Side-chain replacements in a nanobody modelled against EscA

The target is EscA from Pseudomonadota, with this sequence: MTEQDDLATLHGFFNQGGTLQALMNIAPDDLDHVYSYACQLFDAEDYAGAKRFYLLLTRLSHWQYEYWLSLGLCCQRLEEHEQAVSCFGQAGLLRLDDPQPAYLAGLSYRQIGQTALAAKAFSAALKWCAARPQHQAIKEEILRQLTPLTEETHP

The starting nanobody, numbered sequentially rather than by an antibody scheme, is: QVQLVESGGRLVQTGGSLRLSCAASGDTSNIFIMGWFRQAPGKEREFVAAILLAIGSTYYADSVAGRFTISRDNAKNTVALQMNSLKPEDTAIYYCAALALDEDEELELYWGQGTQVTVSS

The predicted pose of the binder on its target:
Amino acid sequence: MTEQDDLATLHGFFNQGGTLQALMNIAPDDLDHVYSYACQLFDAEDYAGAKRFYLLLTRLSHWQYEYWLSLGLCCQRLEEHEQAVSCFGQAGLLRLDDPQPAYLAGLSYRQIGQTALAAKAFSAALKWCAARPQHQAIKEEILRQLTPLTEETHP
Amino acid sequence: QVQLVESGGRLVQTGGSLRLSCAASGDTSNIFIMGWFRQAPGKEREFVAAILLAIGSTYYADSVAGRFTISRDNAKNTVALQMNSLKPEDTAIYYCAALALDEDEELELYWGQGTQVTVSS
Repeated sequence: MTEQDDLATLHGFFNQGGTLQALMNIAPDDLDHVYSYACQLFDAEDYAGAKRFYLLLTRLSHWQYEYWLSLGLCCQRLEEHEQAVSCFGQAGLLRLDDPQPAYLAGLSYRQIGQTALAAKAFSAALKWCAARPQHQAIKEEILRQLTPLTEETHP
Repeated sequence: QVQLVESGGRLVQTGGSLRLSCAASGDTSNIFIMGWFRQAPGKEREFVAAILLAIGSTYYADSVAGRFTISRDNAKNTVALQMNSLKPEDTAIYYCAALALDEDEELELYWGQGTQVTVSS
């Protein structure tokens, strides 16, 4: 029933969605302008304001890595770490070999005291770094984060 | 929650003009798009016009393009629909709509009660 309930909810949304679909036909250039506006708010440290627009962008265009990563970063700045991890999970699904979403998730798990999950996230990020030179800087940061977690016997 | 109140609907002659207004209240800081839909007797509700509030972009159905103009009023959280060169085919209940985040941070479409516009031959 849970999966059936999710489908029924989505079907109900789409029955209203002929109307919503008309609004979601916003021109791609206007989505770029909204994204630019959200980034300006982020750069000005208005993380709550930026978050609202990144929420809109992720709902209007689900398949954009940058929208999910930026939403997660906003959540991180707002200390909303459970939501941040969820956003980084979505970003990771969109770019599977990128260490950045898993690394950022690790930072959020650490901040909420989930040491085992943080170590797991950093280990996954390290795996995606492989031996690629473009990931050397993030790899060193991952190792700095991971080493203390694996040396401690009480998490 | 967002509450929407339309005003301005009335009887007008063909070729006339009419201005509709919609005021939003409640949790208005999460509204991204405001717009107008209409429903004629026996027909489905159809899109008329919308404005993307953050950047001011406007969108119109083909049937009203060039005759209708959506704008933000200077009054807080209010949009207007200026309707010129009205035709009997424009007769409908006009609904204000707002696309906003709900309390669970999901997109929700909010509706007003509607205002009747009647265009006589």

Every structure and every statement about binding here comes from computation, not experiment.

The first mutant is I55Y+L99W. In the starting design, which serves as the baseline, binder I55 in CDR2 rests against target D30 and H33, and L99 in CDR3 against target L20. The pair is predicted to be strongly deleterious. No reliable binding geometry emerges, so crowding by one or both aromatic rings is only a guess.

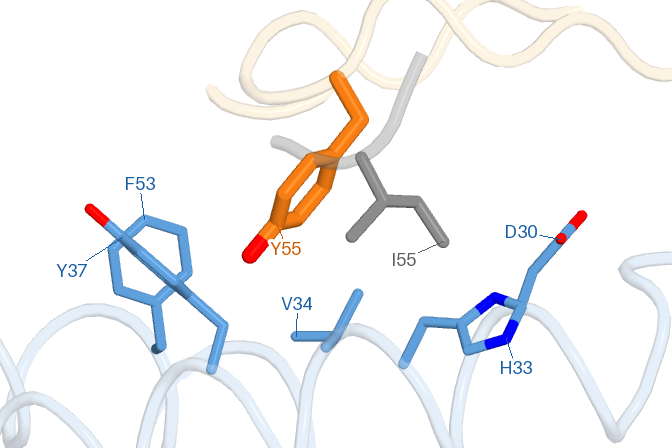
I55Y is shown near target D30, H33 and Y37, with the old side chain gray, the new one orange and target residues blue. Dashes in these pictures mark polar contacts in a single prediction; the text counts only contacts that most of the models share.

L107V+L109H alters two CDR3 leucines: L107 contacts target L56 and R59, while L109 grazes target T19, L20 and L23. Predicted binding is greatly reduced. The binder moves, V107 keeps only R59, and H109 meets target F13. A shorter side chain and a more polar one probably cover this largely nonpolar surface less well.

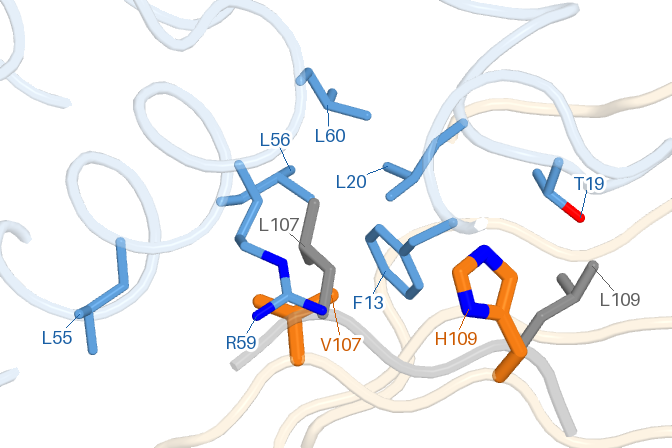
L107V and L109H are shown with target F13, L20, L56 and R59.

In L99F+L101M, the replaced CDR3 residues are L99, on target L20, and L101, on target R52 and L55. The calculation disfavors this mutant. M101 keeps both partners and F99 adds target L56, R59 and L60, but the binder shifts and its A54 leaves target Y37 and F53. Local gains may be outweighed by lost packing elsewhere.

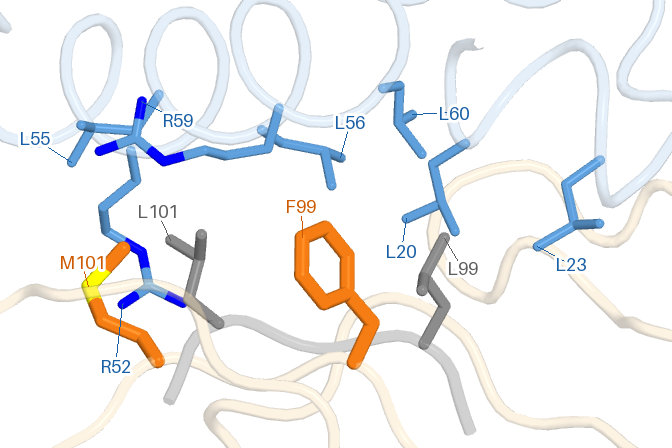
L99F and L101M are shown with target L20, R52, L55 and L56.

S57K+Y59H changes two CDR2 residues that hydrogen-bond to target D30, with Y59 also touching target I26. This mutant is expected to help and becomes the baseline. K57 forms salt bridges with target D29 and D30, H59 retains the hydrogen bond, and the binder resettles with its I33 and F37 against target M24. A positive charge beside two carboxylates is a plausible benefit, although neither replacement is tested alone.

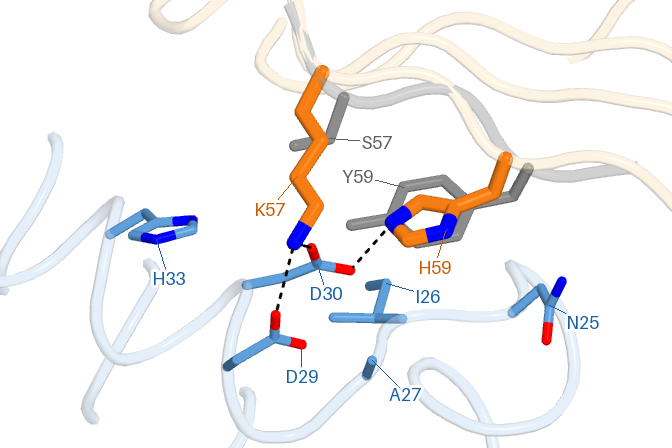
S57K and Y59H are shown with target I26, D29 and D30.

F32I+A54F acts on CDR1 residue F32, which lies against target R52, F53 and L56, and CDR2 residue A54, which touches target Y37 and F53. It is expected to hurt badly. I32 retains only L56, while F54 finds no new partners. The ring at 32 probably spans a surface that isoleucine cannot, and the added bulk at 54 brings no evident compensation.

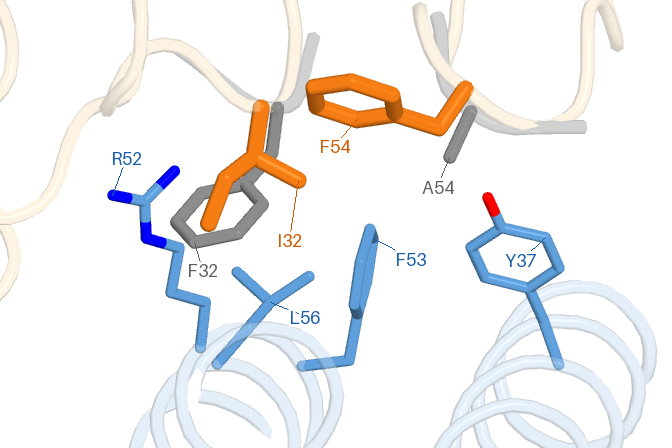
F32I and A54F are shown with target Y37, R52, F53 and L56.

Next comes E105F+L109I. Binder E105 makes a salt bridge to target K51, a hydrogen bond to Q83, a backbone hydrogen bond to R59 and a contact with L55; binder L109 now touches target L20 and M24. The result is a large reduction in predicted binding. F105 keeps only L55, and I109 only L20. Phenylalanine cannot stand in for a carboxylate, so the lost polar network is the likelier cause.

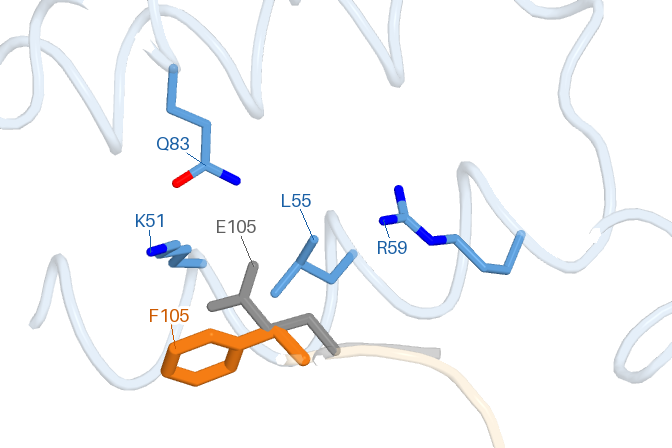
E105F is shown with target K51, L55, R59 and Q83.

E106V+L107W replaces binder E106, which forms a salt bridge with target R59, and L107, now nestled among target L20, L56, R59 and L60. The calculation strongly disfavors the pair and cannot place the binder with confidence. Tryptophan may be too large for the leucine's site, though the effect of the valine cannot be separated from it.

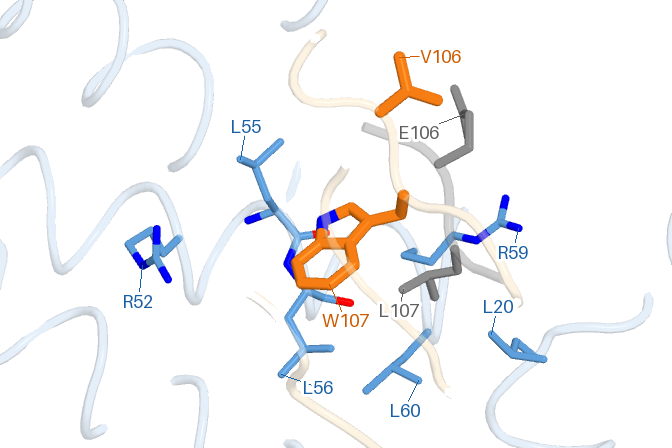
E106V and L107W are shown with target L20, L56, R59 and L60.

In L52N+K57R, binder L52 starts against target D30, and K57 bridges target D29 and D30. The mutant is predicted to be roughly neutral, and the baseline stays. N52 only brushes target V34, while R57 keeps the D30 salt bridge and touches target H33. Conserving the positive charge may be enough here, and leucine at 52 seems to contribute little.

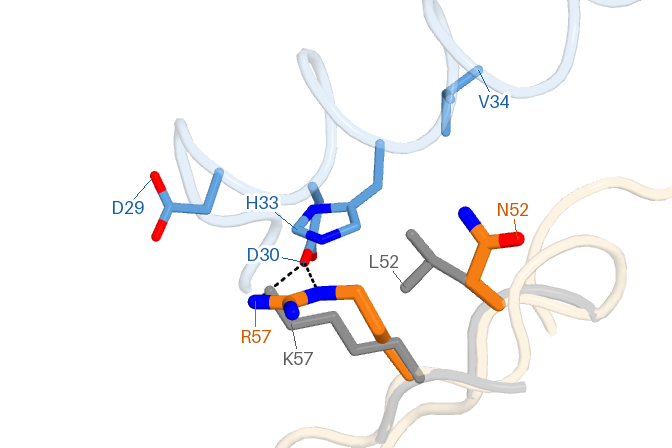
L52N and K57R are shown with target D29, D30, H33 and V34.

I33Y+L109I combines a CDR1 replacement, where I33 touches target M24 and I26, with one at L109, which touches target L20 and M24. Predicted binding is improved, and both are carried forward. Y33 stays on I26 and hydrogen-bonds to target D30, while I109 adds target L23. Tyrosine plausibly suits a spot where nonpolar and acidic residues meet, though the credit cannot be divided. The presence of L109I here also supports blaming E105F for the earlier loss.

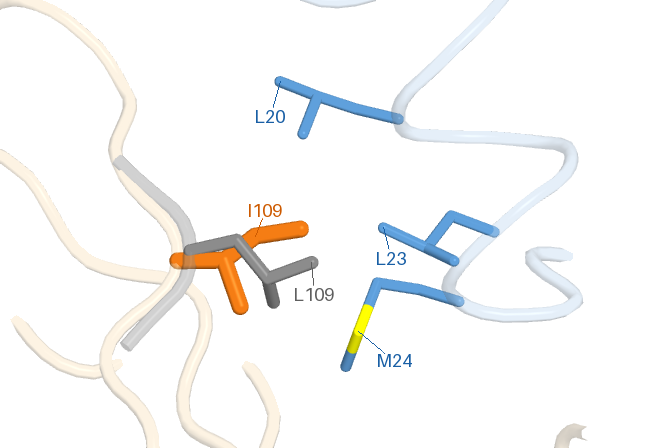
L109I is shown with target L20, L23 and M24.

A54P+L107V revisits binder A54, on target Y37 and F53, and L107, which now supplements its four packing partners with a backbone hydrogen bond to target Q16. It is predicted to be highly deleterious. P54 keeps the alanine's partners, but V107 loses L60 and Q16. Valine again appears too short, and proline may also strain CDR2.

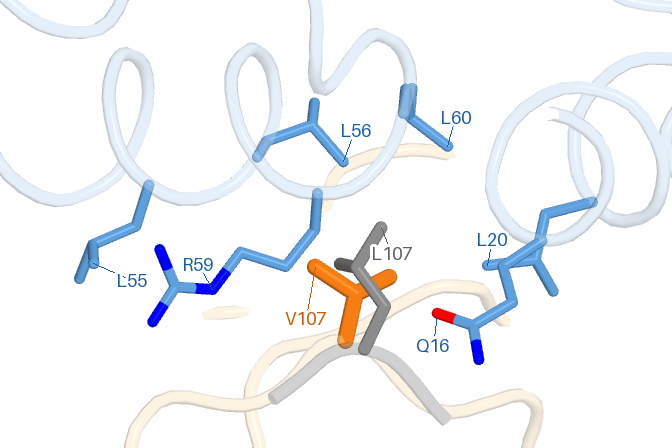
L107V is shown with target Q16, L20, L56, R59 and L60.

F32Q+I55K replaces binder F32, on target R52, F53 and L56, and I55, on target H33. Predicted binding is sharply reduced, and no dependable arrangement of the complex is found. With no contacts to inspect, the cause is uncertain, but both mutants lacking the ring at 32 fare poorly.

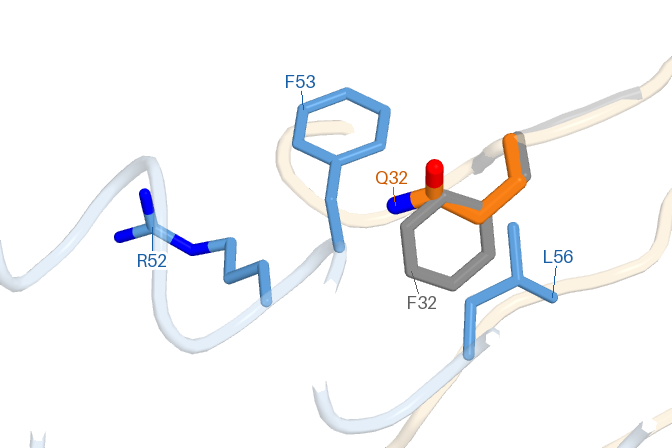
F32Q, laid onto the baseline's pose, is shown with target R52, F53 and L56.

A50W+L107Q changes CDR2 residue A50, which scarcely reaches target M24, along with L107, set among target L20, L56, R59 and L60. The calculation heavily disfavors it. W50 gains several contacts, including hydrogen bonds to the backbone of target M24 and N25, yet Q107 loses L56 and L60. The bonds from binder Y33 to target D30 and from binder K57 to target D29 also disappear. Lost nonpolar packing and disturbed neighbors probably outweigh the additions.

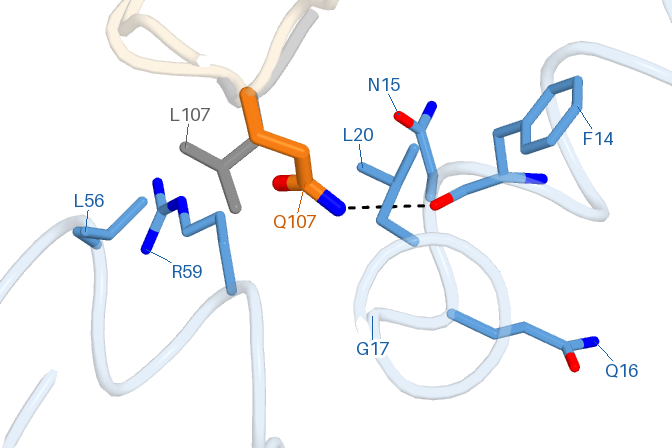
L107Q is shown with target Q16, L20, L56 and R59.

Y33R+L52R puts arginines in place of binder Y33, which contacts target I26 and D30, and binder L52, which contacts target V34. This is expected to hurt severely, and the model settles on no trustworthy complex. Although D30 is acidic, two neighboring positive charges may be hard to accommodate against I26 and V34.

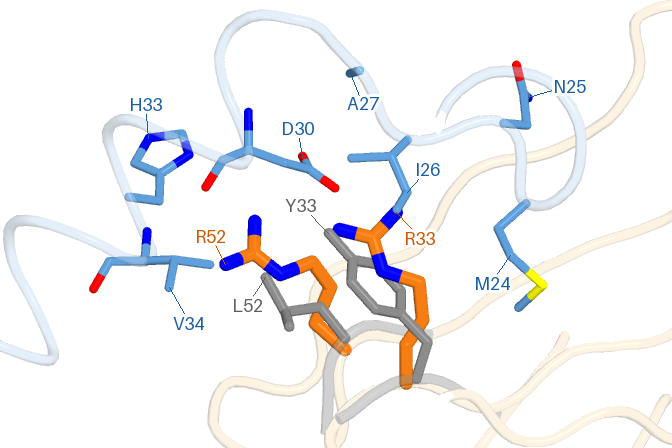
Y33R and L52R, laid onto the baseline's pose, are shown with target I26, D30 and V34.

In A54I+L107Q, the original residues are again A54, beside target Y37 and F53, and L107, in the target's cluster of leucines. Predicted binding is much reduced. I54 adds target V34, but Q107 once more gives up L56 and L60. The same loss with two different companion replacements points toward the glutamine, without clearing I54.

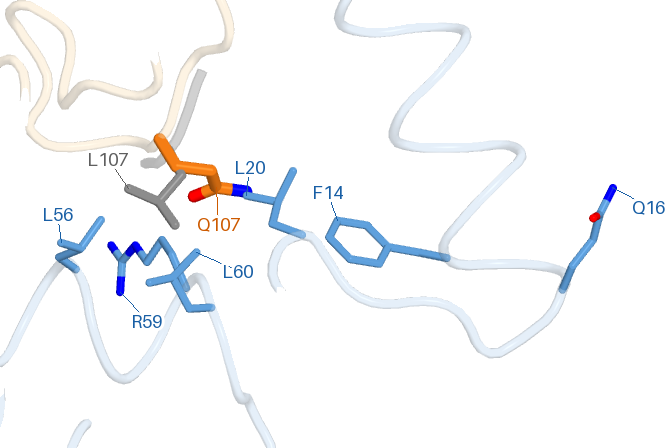
L107Q is shown with target L20, L56, R59 and L60.

L99Y+L101I replaces binder L99, now against target L20 and M24, and L101, against target R52 and L55. The pair is predicted to be strongly deleterious. The binder's position is too uncertain for contacts to explain why, although all three aromatic residues tried at 99 occur in disfavored mutants.

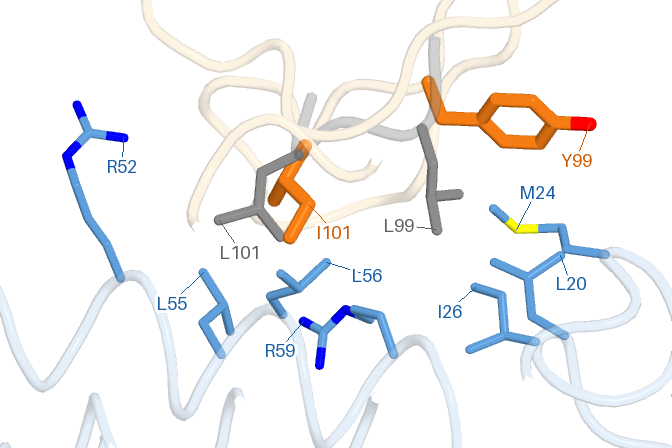
L99Y and L101I are shown with target L20, M24, R52 and L55.

L52W+E106Q exchanges binder L52, whose only partner is target V34, and E106, which pairs with target R59. It is favored by the calculation and becomes the baseline. W52 spreads across target I26, D30, V34 and L56 and hydrogen-bonds to D30, while binder Y33 moves its hydrogen bond to the backbone of target M24. Q106 makes only glancing contact. The indole probably fills space that leucine leaves open, and its NH suits the nearby carboxylate, which may outweigh the lost salt bridge.

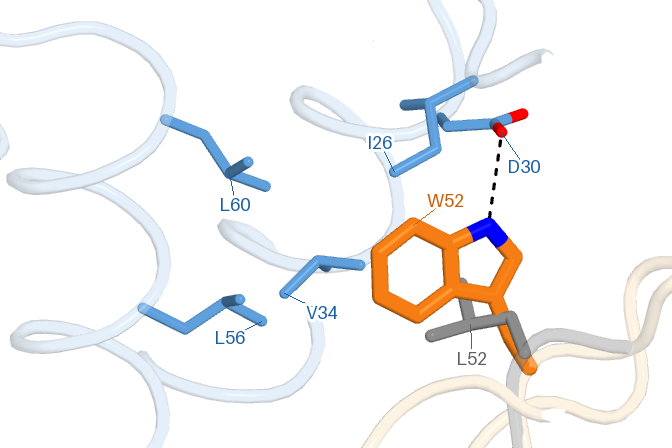
L52W is shown with target I26, D30, V34 and L56.

N30Y+L107D changes CDR1 residue N30, now only just touching target R52, and L107, still against target L20, L56, R59 and L60. The mutant is expected to hurt. Y30 remains marginal, D107 holds no stable contact, and binder E105 loses its salt bridge to target K51. A carboxylate is probably ill suited to three leucines, even with an arginine nearby.

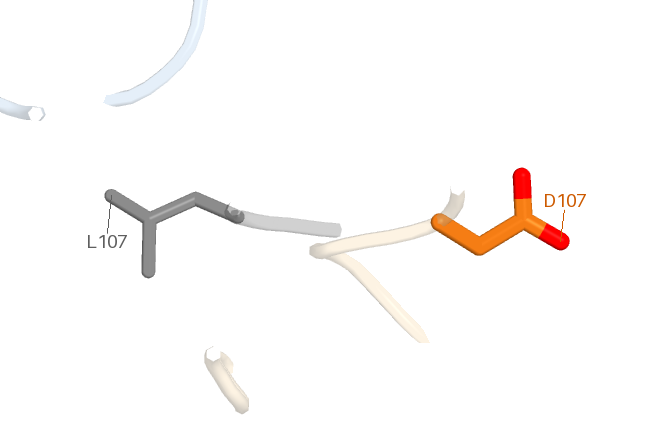
L107D is shown with the old binder laid onto the new pose and no target residue close enough to draw.

H59Y+Q106E restores two starting residues, replacing binder H59, which hydrogen-bonds to target D30, and Q106, which skims target F13 and R59. Predicted binding is reduced. Y59 keeps the hydrogen bond and E106 regains its salt bridge to R59, but binder K57 loses target D29, I55 loses target H33, and F47 loses target M24. The larger ring may unsettle its neighbors, though neither reversal is isolated.

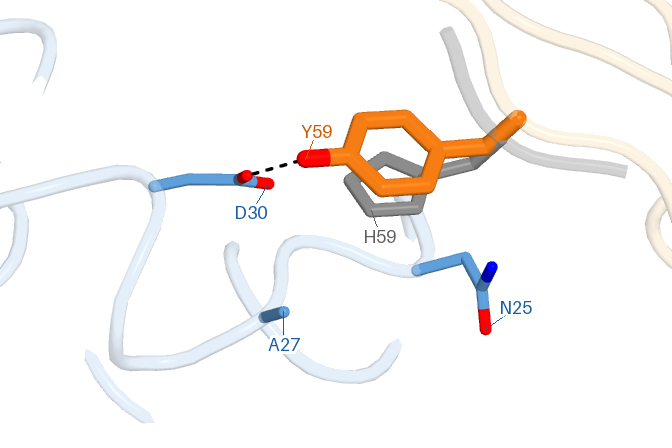
H59Y is shown with target N25, A27 and D30.

The best design overall carries I33Y+L52W+S57K+Y59H+E106Q+L109I. Its interface is modelled with confidence, and its predicted binding is greatly improved over the start.

Its sequence is: QVQLVESGGRLVQTGGSLRLSCAASGDTSNIFYMGWFRQAPGKEREFVAAIWLAIGKTHYADSVAGRFTISRDNAKNTVALQMNSLKPEDTAIYYCAALALDEDEQLEIYWGQGTQVTVSS

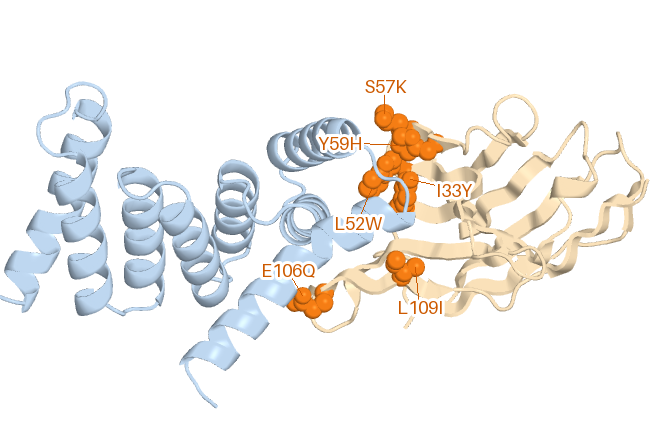
The whole final complex is shown with the target pale blue, the binder pale orange and side chains that differ from the start as orange spheres.

Since replacements always come in pairs, preferences at single positions are inferences. On the target's nonpolar surface, the predictions favor leucine at binder position 107 against L20, L56 and L60, phenylalanine at 32 against R52, F53 and L56, and an aliphatic residue such as isoleucine at 109 against L20, L23 and M24. Binder framework residues F37 and F47 also cover target M24. Where this surface meets target D30, they favor aromatic residues that can hydrogen-bond: tyrosine at 33, tryptophan at 52 and histidine at 59. Charge is best placed as lysine or arginine at 57, facing the target's D29 and D30, and glutamate at 105, facing its K51 and Q83, whereas the salt bridge from 106 appears dispensable.

The predictions argue against shortening, enlarging or adding polarity to binder L107, removing the ring at 32 or the carboxylate at 105, and placing arginines together at 33 and 52. They also give no support to aromatic residues at 99, larger residues at 50 or 54, or replacing I55 or L101. Extra contacts are expected to help only when these anchors stay in place.